Designing a minibinder against phospholipase A2

The site on phospholipase A2 poses a mixed chemical problem. Aromatic and aliphatic side chains lie beside two arginines, largely on loops whose backbone can also make hydrogen bonds. A binder must cover the greasy surface without leaving the polar groups short of partners.

Target sequence: MKGLLTLAWFLACSVPAVPGGLLDLKSMIEKVTGKNALTNYGFYGCYCGWGGRGTPKDGTDWCCWVHDHCYGRLEEKGCHIRTQSYKYRFARGLVTCELGPLCQVQLCACDRKLVYCLKRNLRSYNPRYRYFPNILCF

Starting binder, a helical protein of 71 residues: DESSEELFEEFMKSPLGQELQAVFDKFSKKNGVSSDKLYSLLKKYFSSIQNPDEIEEMLKNFIEFFKEFLQ

Co-folded model of the target and the binder:
Amino acid sequence: MKGLLTLAWFLACSVPAVPGGLLDLKSMIEKVTGKNALTNYGFYGCYCGWGGRGTPKDGTDWCCWVHDHCYGRLEEKGCHIRTQSYKYRFARGLVTCELGPLCQVQLCACDRKLVYCLKRNLRSYNPRYRYFPNILCF
Amino acid sequence: DESSEELFEEFMKSPLGQELQAVFDKFSKKNGVSSDKLYSLLKKYFSSIQNPDEIEEMLKNFIEFFKEFLQ
């Protein structure tokens, strides 16, 4: 475990909450797709990163739309989706969510569904949508 | 935060930033959207991008998408 880097991150960033859940999502995206998560999916289309409105631009954007709703359901149940961490394993193309408290397991399942969807849609990934202005989402 | 704001102002003075402002003005007039709303959106994206090279790519893509919409 890279506890020293994690500690340095907290000390360097004035973040009010632990970003563990988003770090797990970032890690899972990168392992499954082979792409840097922030630069490739952080602002993609109408739903990747920010969430919003309108018709998803393509299959990749649709994956993010589904994921946004998955997170929404967990928030309604009282899960802290942005800060809740979980444990998972990745081997031979498969993501295995480790057992744990319900919110952790369900958050991992939301993220697992996202990364499988993103991988299935890599063929249609469009670099033009990587930094899409969401005010144009109708 | 403050360094991000200074960098934003510097980009907006550049030729690329001036082109974007012209496109924003045209979009605002045609669609009745406040210019403040457009710049607020731009500032959010600008502050979220960590790599300066990707900021230029983002600005170019914004210009092209808004121009396509205005056609």
């Amino acid at each position: 475990m890279k506890g020293l880097l994690t500690l340095a991150w907290f000390l360097a960033c004035s973040v009010p909450a632990v970003p563990g859940g988003l770090l797990d999502l970032k890690s899972m995206i990168e392992k499954v797709t082979g792409k840097n998560a922030l630069t490739n999916y952080g602002f993609y289309g109408c739903y990747c990163g920010w969430g919003g409105r309108g018709t998803p631009k393509d299959g990749t954007d649709w994956c993010c739309w589904v994921h946004d709703h998955c997170y929404g359901r967990l928030e309604e149940k009282g899960c802290h989706i942005r800060t809740q961490s979980y444990k998972y394993r990745f081997a031979r193309g498969l993501v295995t969510c480790e057992l744990g408290p319900l919110c952790q397991v369900q958050l991992c399942a939301c993220d697992r569904k996202l990364v499988y969807c993103l991988k299935r849609n890599l063929r249609s990934y469009n670099p033009r949508y990587r930094y899409f202005p969401n005010i144009l989402c109708f | 935060d403050e360094s991000s704001e200074e960098l934003f102002e510097e980009f907006m003075k550049s030729p690329l930033g001036q082109e974007l402002q012209a496109v924003f003005d045209k979009f605002s007039k045609k669609n009745g959207v406040s210019s403040d709303k457009l710049y607020s959106l731009l500032k959010k994206y600008f502050s979220s991008i960590q790599n300066p090279d990707e900021i230029e790519e983002m600005l170019k893509n914004f210009i092209e998408f808004f121009k396509e919409f205005l056609q």

Nothing here is measured: the structures are predicted, and a computed score decides each outcome. Every trial mutates the incumbent, the best binder so far. Residues numbered above 71 always belong to the target.

1. With Y45Q and F66Y, predicted affinity falls. In the starting design, Tyr45 on helix 3 lies against the target's Trp50 and Phe132 and hydrogen-bonds to the backbone of Phe132 and Asn134. Phe66 on helix 4 covers Pro133, Ile135 and Leu136. The variant cannot be placed reliably on the target. Glutamine gives up a broad ring and tyrosine adds a hydroxyl, but this trial cannot separate their effects.

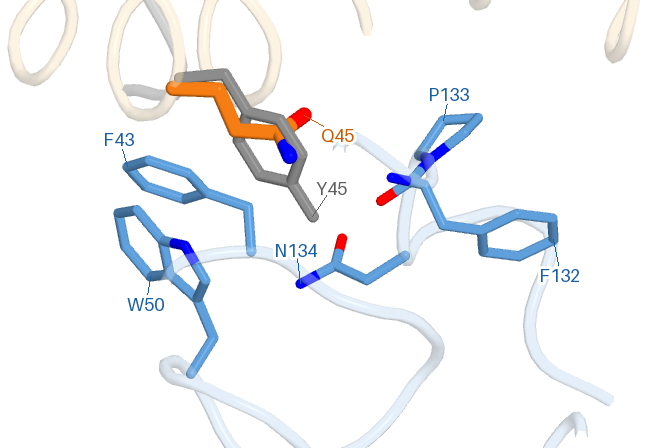
Y45Q laid onto the earlier pose near target Phe43, Trp50, Phe132 and Asn134, with the old side chain gray, the new one orange and target residues blue. Each close-up shows one of several predicted models, with close polar atoms joined by dashes; a bond that most other predictions lack is treated as absent in the text.

2. The pair L38V and F62V ranks lower. The binder's Leu38, on helix 3, touches Ile135, and its Phe62, on helix 4, rests on Pro133. Both valines are shorter and less suited to a helix, so lost reach or weaker helices could explain why no dependable complex emerges.

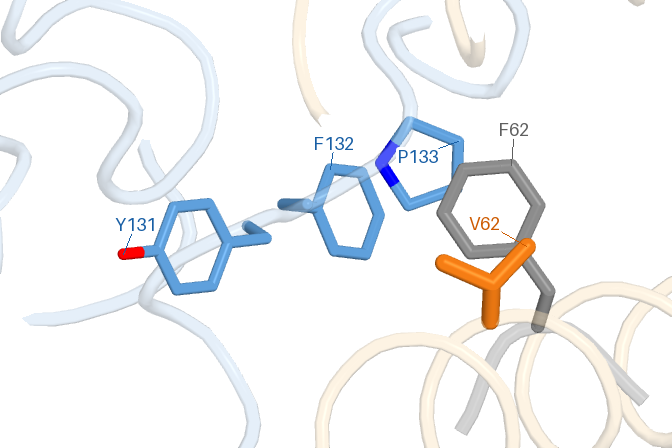
F62V beside target Tyr131, Phe132 and Pro133.

3. Computed binding goes down sharply with K44D and F69L. Lys44 lays its long side chain against the target's Trp50, while Phe69, near the end of helix 4, meets Leu136 and Phe138. Aspartate is a poor partner for an indole face, and leucine offers less surface than phenylalanine. Either could matter, and the variant's position is uncertain.

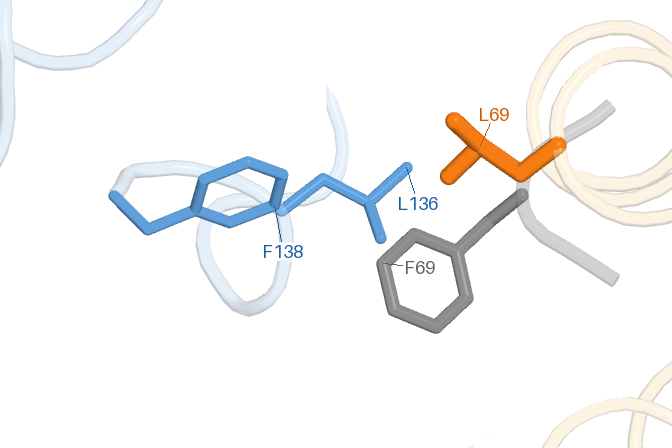
F69L near target Leu136 and Phe138.

4. F27R alone is far inferior by the score. Phe27 reaches from helix 2 to the target's Leu136. Arginine brings a charge to this nonpolar contact and may also disturb packing among the binder's helices. The prediction settles on no clear binding mode.

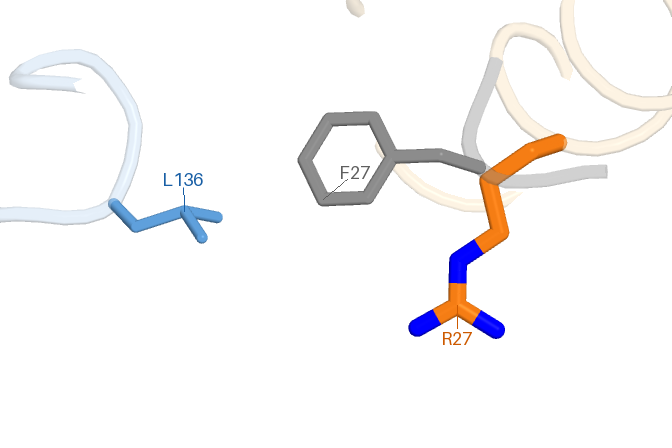
R27 of the F27R variant, laid onto the earlier pose near target Leu136.

5. When E54R and E57I are combined, predicted affinity falls steeply. On helix 4, Glu54 touches and hydrogen-bonds to Tyr131, and Glu57 forms a salt bridge with Arg130. Removing both acids and adding a positive charge near a target arginine plausibly spoils the electrostatic match, although no trustworthy structure is available to show it.

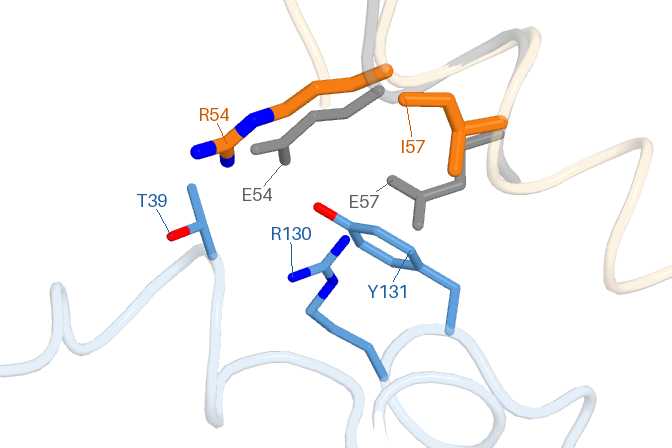
E54R and E57I laid onto the earlier pose near target Thr39, Arg130 and Tyr131.

6. F62A with F69Y ranks lower, and the complex is poorly defined. Alanine removes the binder ring that covers Pro133, echoing the earlier valine. Tyrosine keeps the ring facing Leu136 and Phe138 but adds a hydroxyl to a greasy patch. Neither position has been changed alone, so the blame stays unassigned.

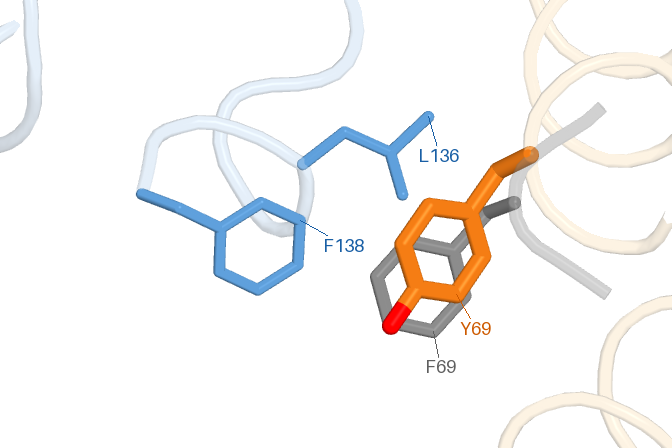
F69Y next to target Leu136 and Phe138.

7. L41E and E68K together send computed binding far down. The binder's Leu41, on helix 3, contacts Ile135, and Glu68, on helix 4, pairs with Arg128. One mutation puts an acid beside a hydrocarbon side chain, and the other turns an attraction into a possible repulsion. Without a credible placement, I cannot tell which matters.

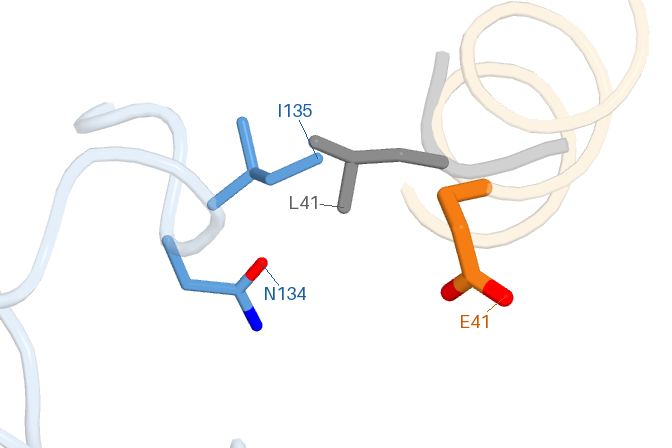
L41E laid onto the earlier pose near target Asn134 and Ile135.

8. F27L ranks far lower. Leucine preserves the nonpolar character of the contact with the target's Leu136, yet this variant also fails to dock convincingly. Taken with the arginine result, this suggests that the size or flat shape of Phe27 matters, whether for touching the target or for bracing the binder.

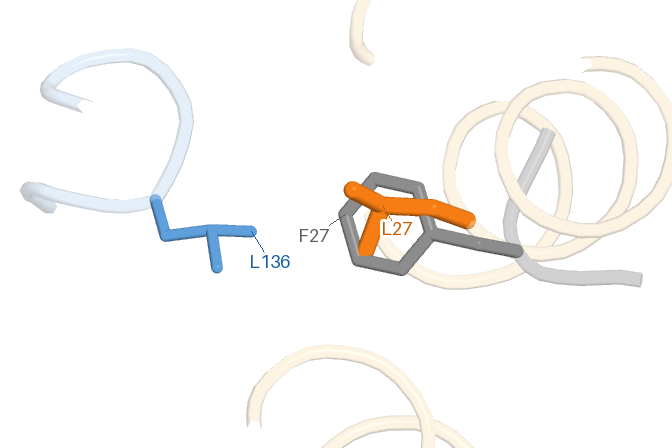
F27L beside target Leu136.

9. The variant carrying L38M and Q50F is inferior by the score. Methionine replaces the binder leucine touching Ile135 with a more flexible chain. Gln50, in the binder's loop between helices 3 and 4, has no consistent target contact to lose. The new complex is too uncertain to interpret, and the old contacts offer little explanation.

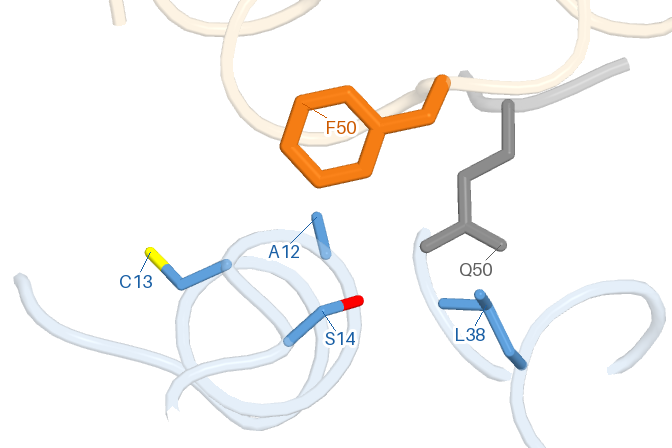
Q50F with the target's Ala12, Cys13, Ser14 and Leu38.

10. With S48A and F66Y, predicted affinity rises, and this variant becomes the incumbent. Ala48 retains serine's contact with the target's Phe43, and Tyr66 covers Pro133, Ile135 and Leu136 as phenylalanine did. Elsewhere, the binder's Glu54 gains a salt bridge with Arg130 and Phe62 reaches Tyr131 and Phe132, while Tyr45 loses its packing against Phe132. Alanine may steady helix 3, but neither mutation can claim the gain alone. Since Tyr66 is acceptable here, Y45Q becomes the likelier culprit in trial 1.

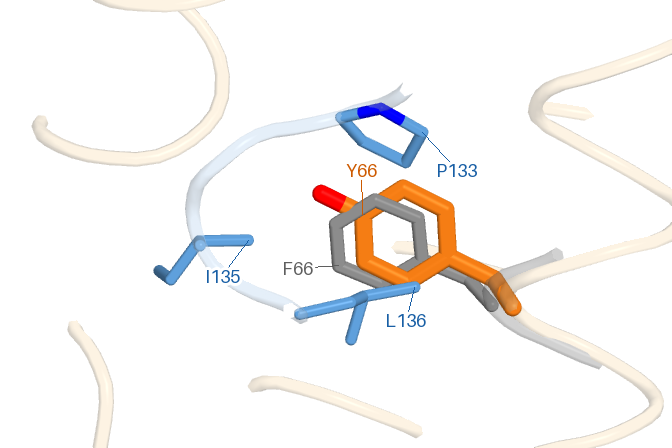
F66Y against target Pro133, Ile135 and Leu136.

11. L42F makes computed binding go down a long way. Neither side chain at this helix 3 position touches the target consistently, and the only contact lost is between the binder's Phe62 and Phe132. That hardly explains the size of the drop. A bulkier residue may crowd the binder's interior and shift its helices.

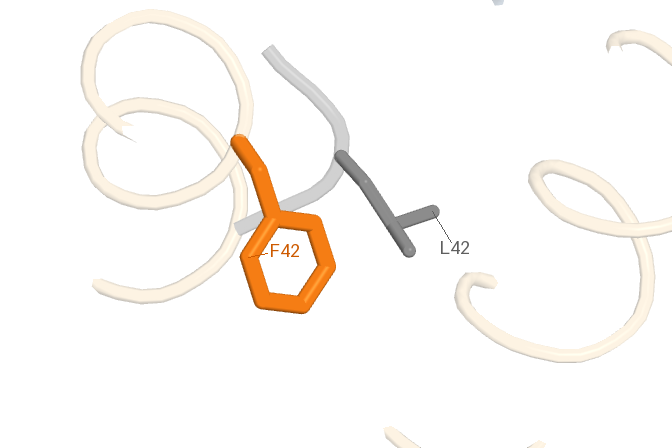
L42F, with no target residue close enough to be drawn.

12. M58L together with F65N is far inferior by the score. Both sit on helix 4, where Met58 contacts Tyr131 and Phe65 spans Arg128, Tyr129, Phe132 and Pro133. The pair trades a flexible chain for a branched one and a large ring for a small amide. No reliable arrangement is predicted, leaving their separate roles open.

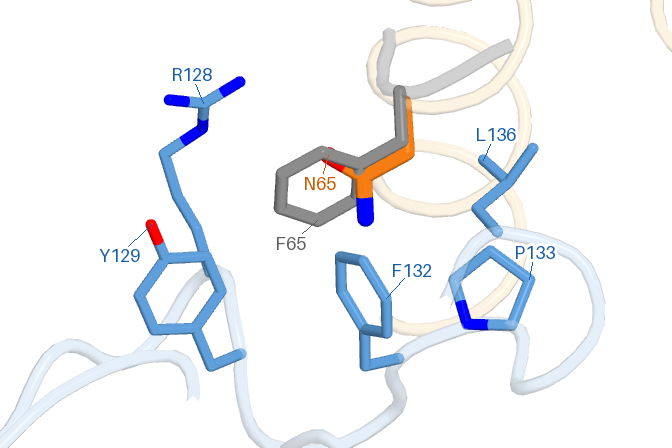
F65N laid onto the earlier pose near target Arg128, Tyr129, Phe132 and Pro133.

13. F65N by itself ranks far higher and is carried forward. Asn65 gives up Tyr129 but still touches Arg128, Phe132 and Pro133, and it adds a hydrogen bond to the Arg128 backbone. The binder's Asn61 now bonds to the Tyr131 backbone, Leu41 reaches Pro133, and Tyr45 regains Phe132. Meanwhile Leu38 leaves Ile135, and Phe62 leaves Tyr131 and Phe132. A small amide apparently lets helix 4 engage the target's main chain. The preceding loss therefore depends on M58L, at least in that setting.

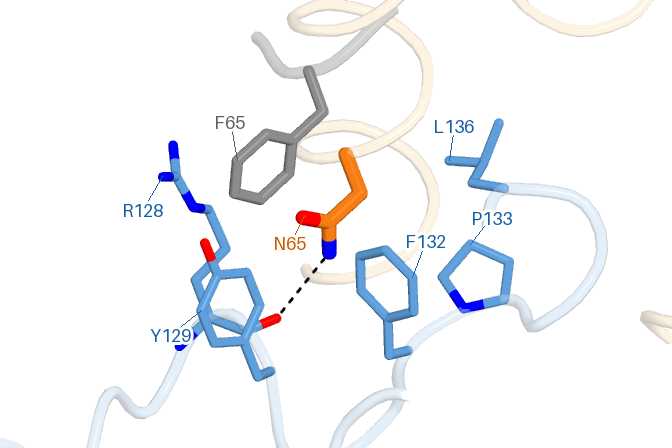
F65N among target Arg128, Tyr129, Phe132 and Pro133.

14. Computed binding goes up with E54D and E64Y, giving a new incumbent. The shorter Asp54 only grazes the target's Thr39 and Tyr131, surrendering the hydrogen bond to Tyr131 and the salt bridge with Arg130. Tyr64 keeps glutamate's contact with Arg128 and adds a hydrogen bond, while the binder's Glu68 loses its salt bridge there. Tyrosine is a good general partner for arginine and may supply the gain, though it is not tested alone. Evidently this design can spare both salt bridges.

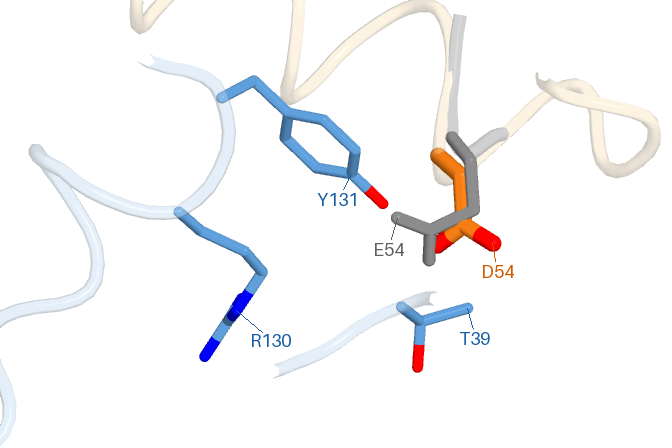
E54D near target Thr39, Arg130 and Tyr131.

15. With Y64E and N65H, predicted affinity falls heavily. Glu64 makes a salt bridge with Arg128, and His65 keeps the backbone hydrogen bond while adding packing against Arg128 and Tyr129. However, the binder's Asn61 loses its hydrogen bonds to the backbone of Arg130 and Tyr131, and Tyr45 loses contact with Tyr131. Like phenylalanine, histidine may be too bulky to let Asn61 seat, although removing Tyr64 could also contribute.

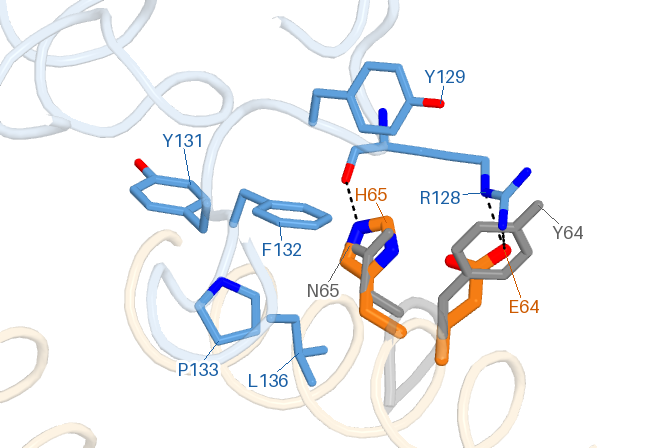
N65H and Y64E near target Arg128, Tyr129, Tyr131, Phe132 and Pro133.

16. K44M with M58L ranks about level, so the incumbent stays. Met44 lies against the target's Trp50 as lysine did, suggesting that a long chain can serve without a charge. Leu58 keeps the contact with Tyr131, and only the binder's Ile49 loses a partner, the target's Phe43. The harm from M58L in trial 12 thus seems to depend on context, and the contacts do not reveal why.

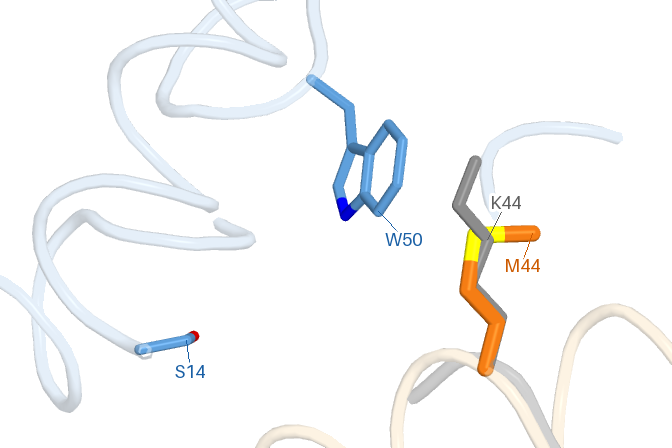
K44M near the target's Ser14 and Trp50.

17. L41D and I49L leave computed binding essentially unchanged and are not kept. Asp41 retains Ile135 but loses Pro133, while Leu49, in the binder's loop, retains Tyr131 but loses the target's Phe43. The binder's Phe27 and Leu38 pick up Ile135 as Lys37 and Tyr66 release it, and Tyr45 loses its packing against Phe132. This redistribution may compensate. An acid is tolerable at position 41 here, which cautions against blaming L41E alone for trial 7.

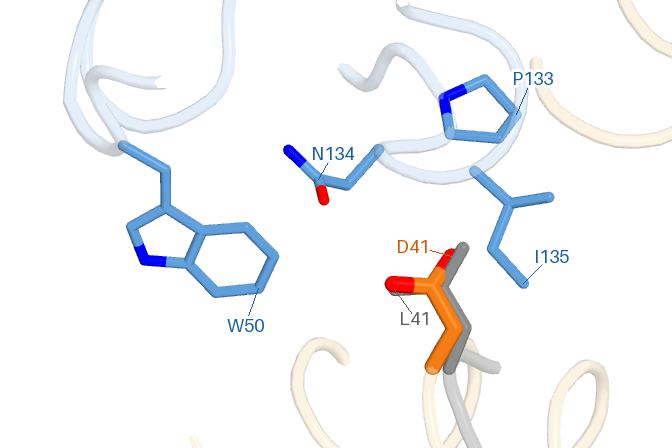
L41D near the target's Trp50, Pro133, Asn134 and Ile135.

The best design comes from trial 14 and carries S48A, E54D, E64Y, F65N and F66Y. It ranks far higher than the start, with a confidently predicted interface.

Final sequence: DESSEELFEEFMKSPLGQELQAVFDKFSKKNGVSSDKLYSLLKKYFSAIQNPDDIEEMLKNFIYNYKEFLQ

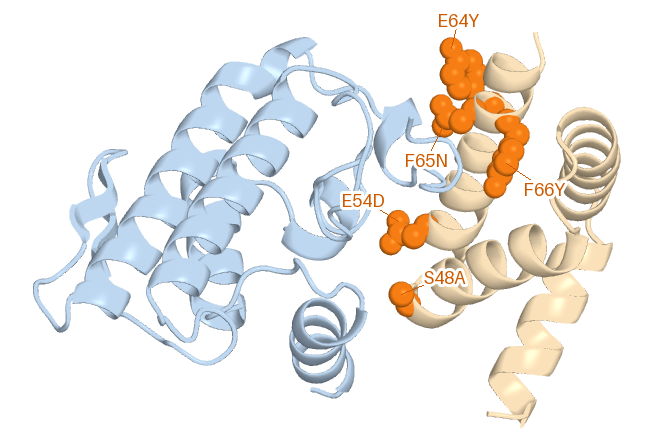
The final complex, with the target pale blue, the binder pale orange and side chains that differ from the start as orange spheres.

Against this target, the predictions favor small polar side chains for the loop backbone, flanked by nonpolar packing. The clearest preference is for asparagine at binder position 65, bonding to the Arg128 backbone, alongside Asn61 bonding to the backbone of Arg130 and Tyr131. Tyr64 partners the Arg128 side chain, and Glu57 keeps a salt bridge with Arg130.

The target's hydrophobic stretch from Pro133 to Phe138 is covered by binder rings at positions 27, 62, 66 and 69, with the strongest evidence for Phe27. Tyr45 links the target's Phe43 and Trp50 to Tyr131 and Phe132, combining packing with hydrogen bonds. Beside it, a long chain at 44 and alanine at 48 fit well, while positions 41, 49 and 58 allow some variation in the final design.

The predictions argue against replacing Phe27, enlarging Leu42 or putting a ring at 65. On the weaker evidence of paired mutations, they also discourage shrinking the rings at 45, 62 and 69, or placing positive charges opposite the target's arginines.